A minibinder against Elysia baculoviral IAP repeat-containing protein 3

A helical tryptophan, with a phenylalanine beside it, gives this site on Elysia baculoviral IAP repeat-containing protein 3 an aromatic centre. Around it lie a short strand, cysteine-rich loops and a basic helix. All the structures and changes in binding here came from computation, and none was measured.

Target sequence: MASYESRLATFSHWPLDNIISREEVAQAGFFYTGDSDCTRCYCCGGGVRNWKREDNAWLEHARWFPCCALVQSTLSEELVDVVREMRKNNQKITTDSVNHELTRTQAKQNKDDQMDEMDTSRD

Starting binder, 87 residues: LAEKVYKLLDVLVKESDEKIIIKEVEEFIKKNRKEFLEFLKKILGEENPFLKTDEDKLKHVKGMLLEGVEILKEGPGAEERMYLFQQ

The two are predicted to dock like this:
């Protein structure tokens, strides 16, 4: 299941093509179990089910299994941390909401860097 | 295995001492080492580029269980979307 093509092949009877594409779910490391809409990561074995139209498969992967080695090696630490914090705060996790939170966090970090700016002889 | 995992998690979400939670998870993994390794072999296959050794796999199980405790403490309903160690 480490190959995308092998994972994609498990989705032959995927019931949710009109909700979330088998390609997106497979690209995020999931294979289909064949039961309902239950999927699992080939790396961590963590399961996701009851997929919704607004879901982003990578974000759901990071939301529930932030310690997954595939997640950690593929997504930035900042993204995983933002998703985990949004989960803790009961915030909706979508591509749009995560991007908004990343922009806010990056602006906050830039402000802190400006306040902590070191006098460097180089620009 | 799944039933045992969820019974453990149901107990640990009530525990406030993180050191006790970690210890109980470690003991549970030790007690069920064979079942966890067999589950991961069945779901992940024998060659996984990220989880190469049994110790890598068990360290991963520990992370999943500890995160599972946190998720369930954060509120009900997570089990509708995520699941662990079920066939």
């Amino acid at each position: 299941m480490a190959s995308y093509e092998s994972r994609l092949a498990t989705f032959s009877h995927w019931p949710l093509d009109n909700i979330i594409s088998r390609e997106e779910v497979a690209q995020a490391g999931f294979f289909y179990t064949g039961d309902s809409d239950c999927t699992r990561c080939y790396c961590c074995g963590g399961g996701v089910r009851n997929w919704k139209r607004e879901d982003n498969a990578w974000l759901e992967h990071a939301r529930w299994f932030p310690c997954c080695a595939l997640v950690q090696s593929t997504l930035s630490e900042e993204l995983v941390d933002v998703v985990r914090e949004m989960r803790k705060n009961n915030q909706k996790i979508t591509t749009d909401s995560v991007n908004h939170e990343l922009t806010r966090t990056q602006a906050k970090q830039n402000k802190d860097d400006q306040m902590d700016e070191m006098d460097t002889s180089r620009d | 295995l799944a039933e045992k995992v969820y019974k453990l998690l149901d107990v640990l979400v009530k525990e406030s001492d993180e050191k006790i939670i970690i210890k109980e998870v470690e003991e549970f993994i030790k007690k069920n080492r064979k079942e966890f390794l067999e589950f991961l072999k069945k779901i992940l296959g024998e060659e996984n580029p990220f989880l190469k050794t049994d110790e890598d796999k068990l360290k991963h199980v520990k992370g999943m269980l500890l995160e599972g405790v946190e998720i369930l403490k954060e509120g009900p309903g997570a089990e509708e979307r995520m699941y662990l160690f079920q066939q």

The binder laid its third helix and its tail across the site. Each round began from the parent sequence, the best design so far. Mutated residues are always the binder's, and the partners they touch are the target's.

The first round was E74D+F85A+Q86H. Glu74 formed a salt bridge with Arg87, Phe85 grazed Arg40, and the Gln86 backbone hydrogen-bonded to Arg40. The variant was a poorer predicted binder. Asp74 kept its bridge and the Arg40 bond shifted to Ala85, but binder Glu70 lost a bridge to target Arg84, which may have contributed.

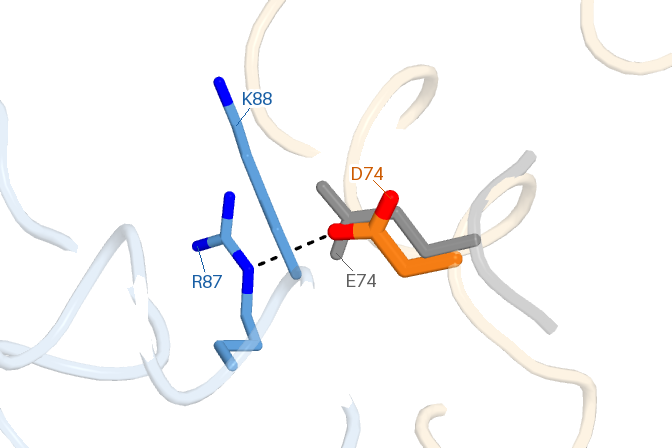
E74D beside target Arg87 and Lys88, with the old side chain gray, the new one orange and target residues blue. Only one of the repeated predictions is pictured each time, with dashes for its possible hydrogen bonds; the text follows the consensus of the predictions, so the two can differ.

Next came F39W+H60Q. Phe39 only brushed Arg40, while His60 lay against Cys44 and hydrogen-bonded to its backbone. The modelled interaction got far stronger, and this became the parent sequence. Trp39 rested on Arg40 and Gly45, and Gln60 reached Cys68 and bonded to the backbones of Cys67 and Ala69. A broader ring and a flexible amide suited to exposed backbone could both have helped.

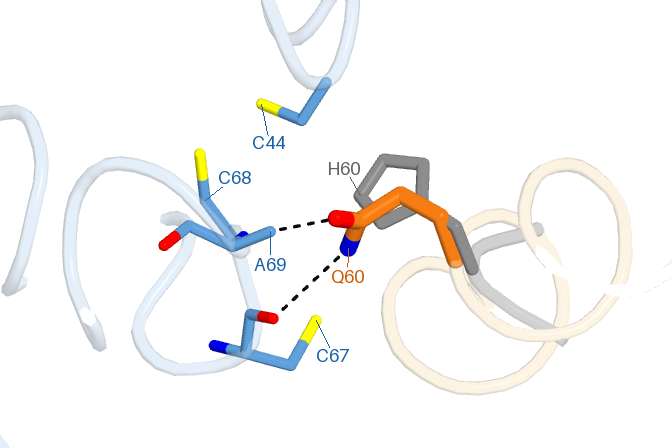
H60Q with target Cys44, Cys67, Cys68 and Ala69.

In N48Q+F50Y+E67G, Asn48 had bonded to the Cys43 backbone, Phe50 had covered Tyr42, Cys43, Ala69 and Leu70, and Glu67 had bridged Arg84 and Arg87. This was predicted to bind worse. Tyr50 kept the same partners, but Gln48 lost the bond and Gly67 made no lasting contact. Trading a paired charge for a helix-weakening glycine was a plausible cost.

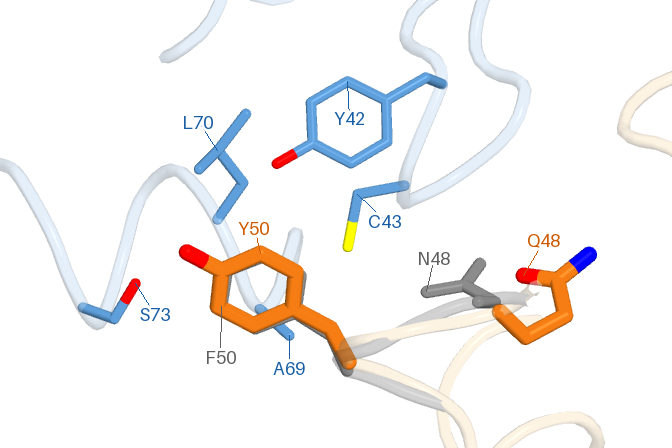
F50Y and N48Q with target Tyr42, Cys43, Ala69, Leu70 and Ser73.

E74I+Y83F changed the glutamate paired with Arg87 and the tyrosine that lay along Gly47 to Arg49 and bonded to the Thr39 backbone. The pair was computed to be unfavorable. Both replacements stayed in contact, but the salt bridge and the Thr39 bond were gone, and either loss might have mattered.

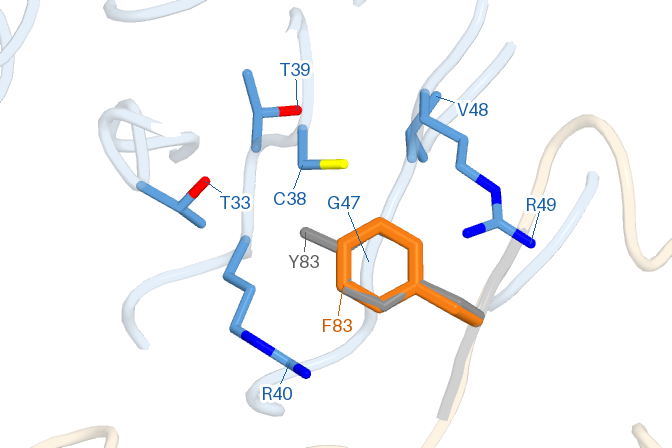
Y83F with target Cys38, Thr39, Arg40, Gly47, Val48 and Arg49.

E70Q+E80L followed. Glu70 now only skimmed the basic helix, and Glu80 held Asn50 through its backbone. Predicted binding was essentially unchanged, so the parent sequence stayed. Gln70 remained marginal and Leu80 kept the bond, suggesting that neither acid was doing much.

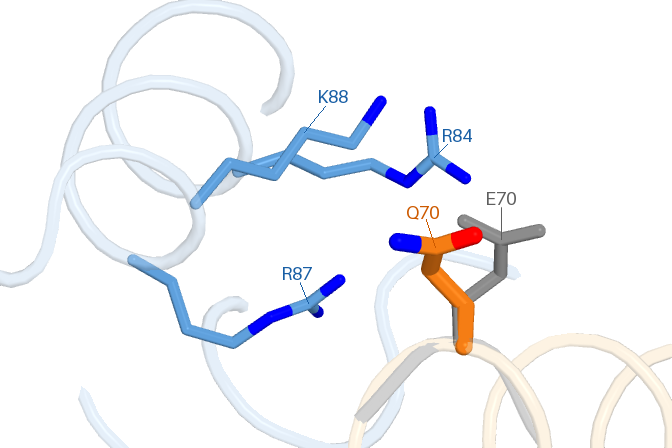
E70Q near target Arg84, Arg87 and Lys88.

I71V+E74M altered the isoleucine that touched Trp64 and Arg87, along with the Arg87-bridging glutamate. It was inferior by the score. Val71 kept both partners with less bulk, while Met74 gave up the bridge and the Lys88 contact, probably a poor exchange beside positive charges.

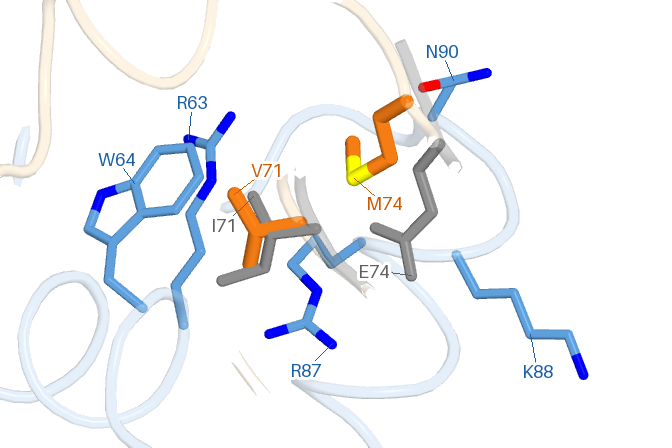
I71V and E74M with target Trp64, Arg87 and Lys88.

Round seven was R81P+M82F. Arg81 bridged Asp55 and Glu60 and bonded to the backbones of Arg49 and Asn50, and Met82 rested on Trp64 and Phe65. The modelled interaction got weaker. Phe82 retained both aromatic partners. Pro81 kept a main-chain bond to Arg49 but could not replace the arginine's charge pairing, the likelier loss.

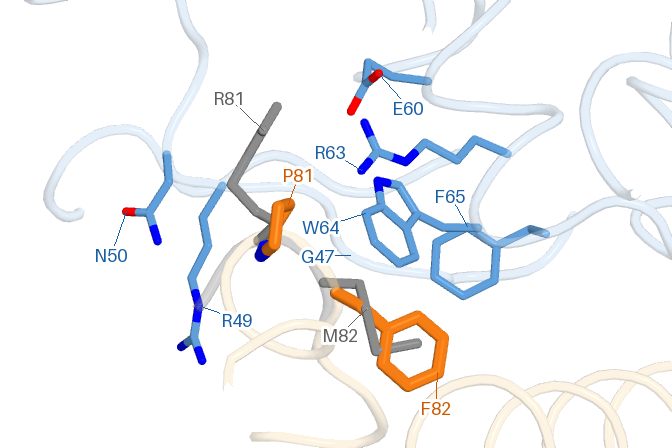
R81P and M82F with target Arg49, Asn50, Glu60, Trp64 and Phe65.

Then came I22E+I43V+M64V. Ile22 had no lasting target contact, Ile43 grazed Phe31 and Arg40, and Met64 touched Cys44. The result was a better predicted binder and became the parent sequence. Glu22 and Val43 added no contacts, but Val64 settled against Phe65 and Cys67. Binder Phe50 and Leu51 also gained target Ser73 and Ala69, respectively, and binder Gln60 moved a bond from target Cys67 to Cys43. The compact valine may have let this region seat more closely, though it was not tested alone.

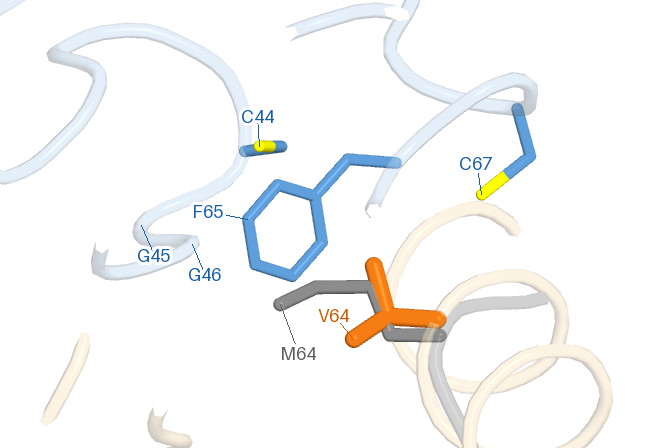
M64V with target Cys44, Phe65 and Cys67.

E67K+Y83W replaced the acid between Arg84 and Arg87 and the tyrosine on the strand. This was predicted to bind far worse. Trp83 kept the old contacts and added Thr33, whereas Lys67 put a positive charge beside both arginines. Repulsion was the simplest explanation, although the bulkier ring may have contributed.

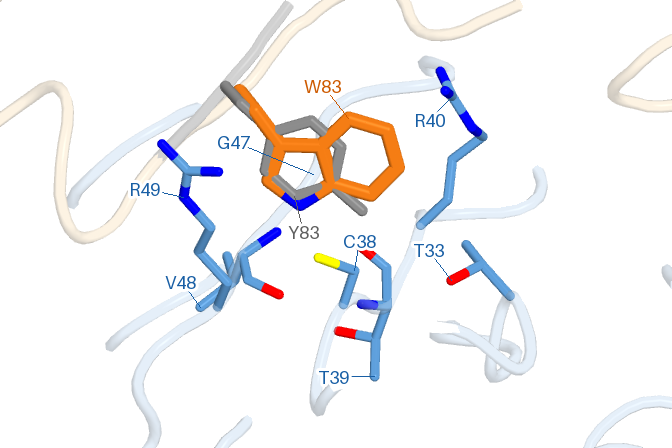
Y83W with target Thr33, Cys38, Thr39, Arg40, Gly47, Val48 and Arg49.

In L51N+E67D+Q86H, the outgoing residues were the leucine on Ala69, that same glutamate, and the glutamine whose backbone held Arg40. The set was computed to be unfavorable. His86 kept its bond, and Asn51 swapped the nonpolar contact for a bond to the Cys43 backbone. Asp67 bonded to the Cys67 backbone and lost both salt bridges, apparently too short to reach the arginines.

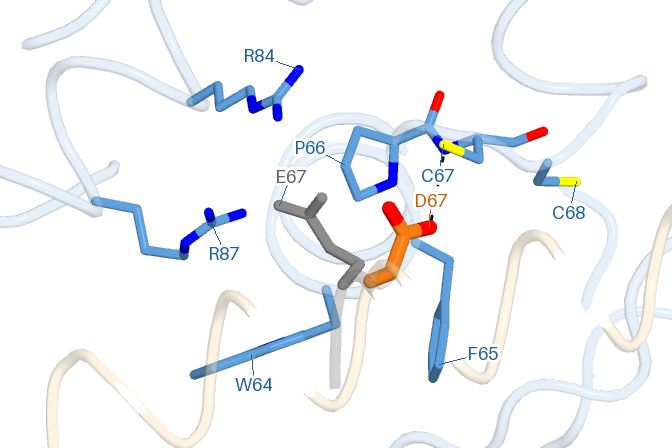
E67D with target Phe65, Pro66, Cys67, Arg84 and Arg87.

V64I+I71L+F85M came next. Val64 touched Phe65 and Cys67, Ile71 touched Trp64 and Arg87, and Phe85 skimmed Arg40. The modelled interaction got much weaker. Ile64 traded Cys67 for Cys44, the other two kept their partners, and binder Trp39 lost target Arg40 and Gly45. Small changes of shape may have shifted how the helices sat.

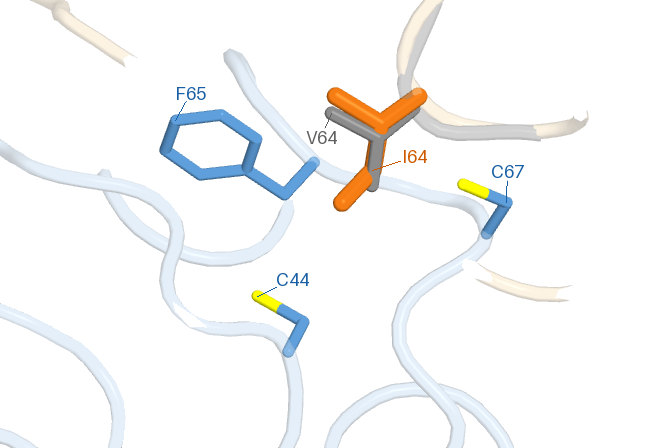
V64I with target Cys44, Phe65 and Cys67.

E47D+V64L+E74D involved a glutamate without lasting contacts, the valine on Phe65 and Cys67, and the acid bridging Arg87. It was a poorer predicted binder. Asp47 stayed free, Asp74 kept the bridge, and Leu64 added Cys44. However, the binder loop lost target Ser73 and Ala69, hinting that extra bulk at binder position 64 held it away.

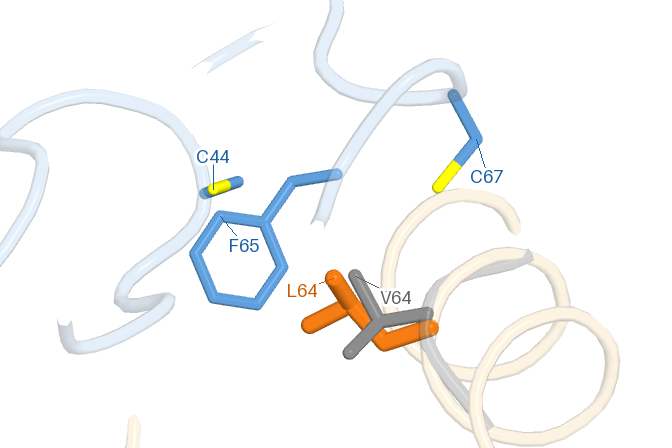
V64L with target Cys44, Phe65 and Cys67.

Round thirteen was Q60M+I71R+E80P. Gln60 bonded to the Cys43 and Ala69 backbones, Ile71 lay on Trp64 and Arg87, and the Glu80 backbone held Asn50. The variant was far inferior by the score. Pro80 kept its bond, but Met60, lacking an amide, touched only Cys44. Arg71 lost Arg87, perhaps repelled by it.

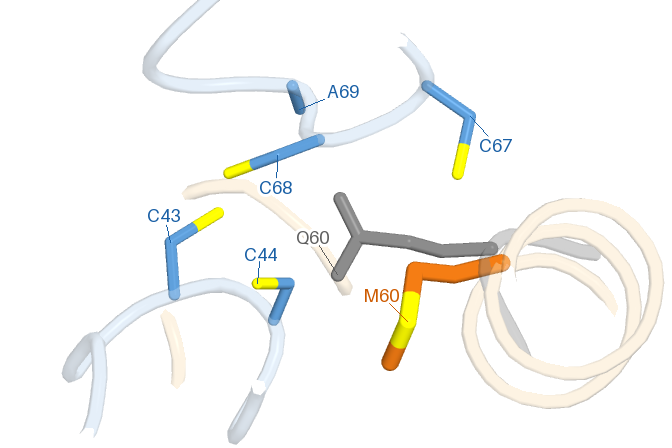
Q60M with target Cys43, Cys44, Cys67, Cys68 and Ala69.

L51R+I71L+E79Q changed the leucine on Ala69, the isoleucine on Trp64 and Arg87, and a glutamate whose backbone bonded to Arg49. It was predicted to bind much worse. Arg51 left Ala69 for the Tyr42 and Cys43 backbones, while Leu71 and Gln79 kept their partners. The contacts hardly explained so large a drop, though I71L had also featured in an earlier steep one.

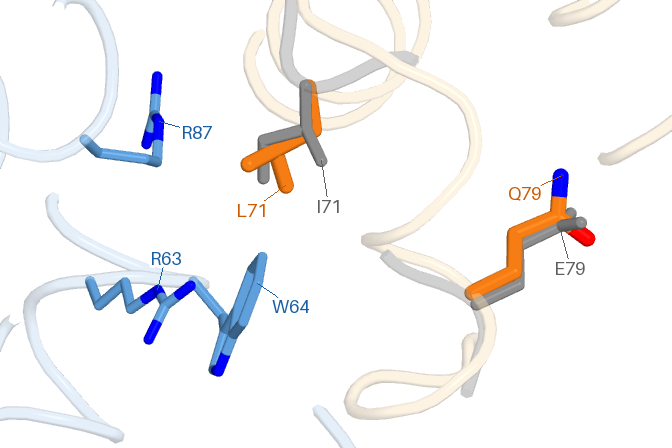
I71L and E79Q with target Arg63, Trp64 and Arg87.

In E80D+M82I+Y83F, Glu80 had held Asn50 by its backbone, Met82 had covered Trp64 and Phe65, and Tyr83 had lined the strand and bonded to Thr39. Predicted binding stayed about level, and the parent sequence was retained. Asp80 added a backbone bond to Arg49, Ile82 kept both aromatics, and Phe83 lost only the Thr39 bond. The hydroxyl thus looked dispensable, pointing to E74I as the likelier cost in round four.

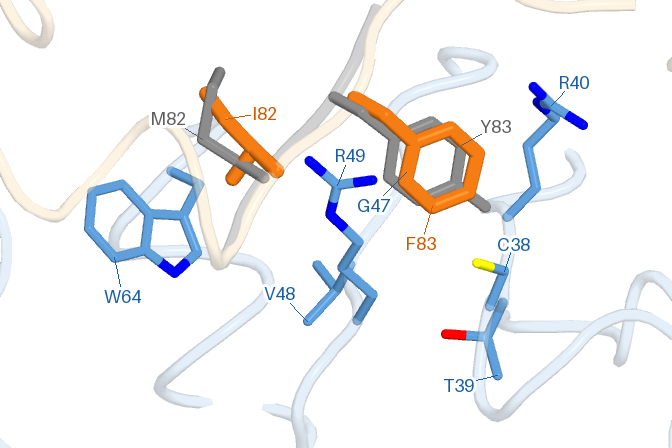
Y83F and M82I with target Thr39, Arg40, Gly47, Val48, Arg49 and Trp64.

V43M+E80D+Y83F combined two of those mutations with one at a valine that only brushed Phe31 and Arg40. The change was computed to be roughly neutral and was not kept. Met43 stayed peripheral, Asp80 held Asn50, and Phe83 again lay along the strand, suggesting that the ring mattered more than its hydroxyl.

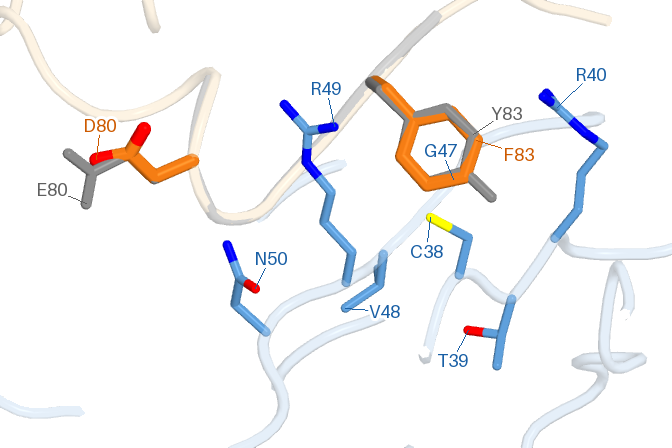
Y83F and E80D with target Thr39, Arg40, Gly47, Val48, Arg49 and Asn50.

The best design was the round-eight parent sequence, carrying I22E+F39W+I43V+H60Q+M64V. It was a far better predicted binder than the start, with a confidently modelled interface.

Final sequence: LAEKVYKLLDVLVKESDEKIIEKEVEEFIKKNRKEFLEWLKKVLGEENPFLKTDEDKLKQVKGVLLEGVEILKEGPGAEERMYLFQQ

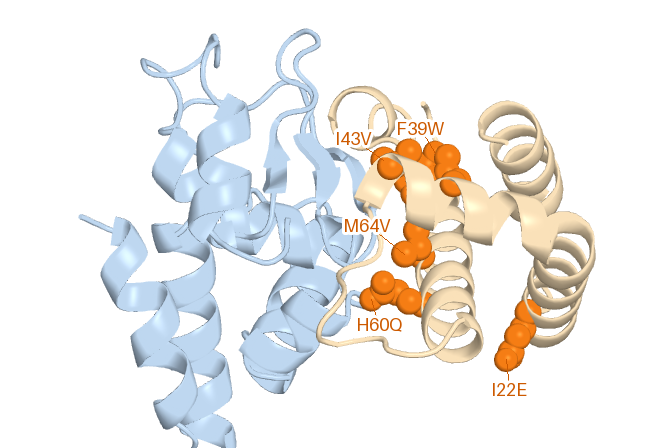
The final complex, with the target pale blue, the binder pale orange and side chains that differ from the start as orange spheres.

Because mutations came in groups, the preferences at single positions are inferences. Against the target's cysteine-rich loops, the predictions favor binder Gln60 for backbone hydrogen bonds, a compact Val64, and nonpolar Phe50 and Leu51 near target Ala69. They also favor binder Trp39 over target Arg40 and Gly45, and binder Ile71 against target Trp64. The basic helix appears to want full-length glutamates at binder positions 67 and 74.

In the binder's tail, the predictions favor Arg81 facing target Asp55 and Glu60, a hydrophobic residue at 82, and tyrosine or phenylalanine at 83, while position 80 is tolerant. They argue against positive charge at binder positions 67 and 71, shortened or neutralized acids at 67 and 74, extra bulk at 64, polar residues at 51, and losing the amide at 60.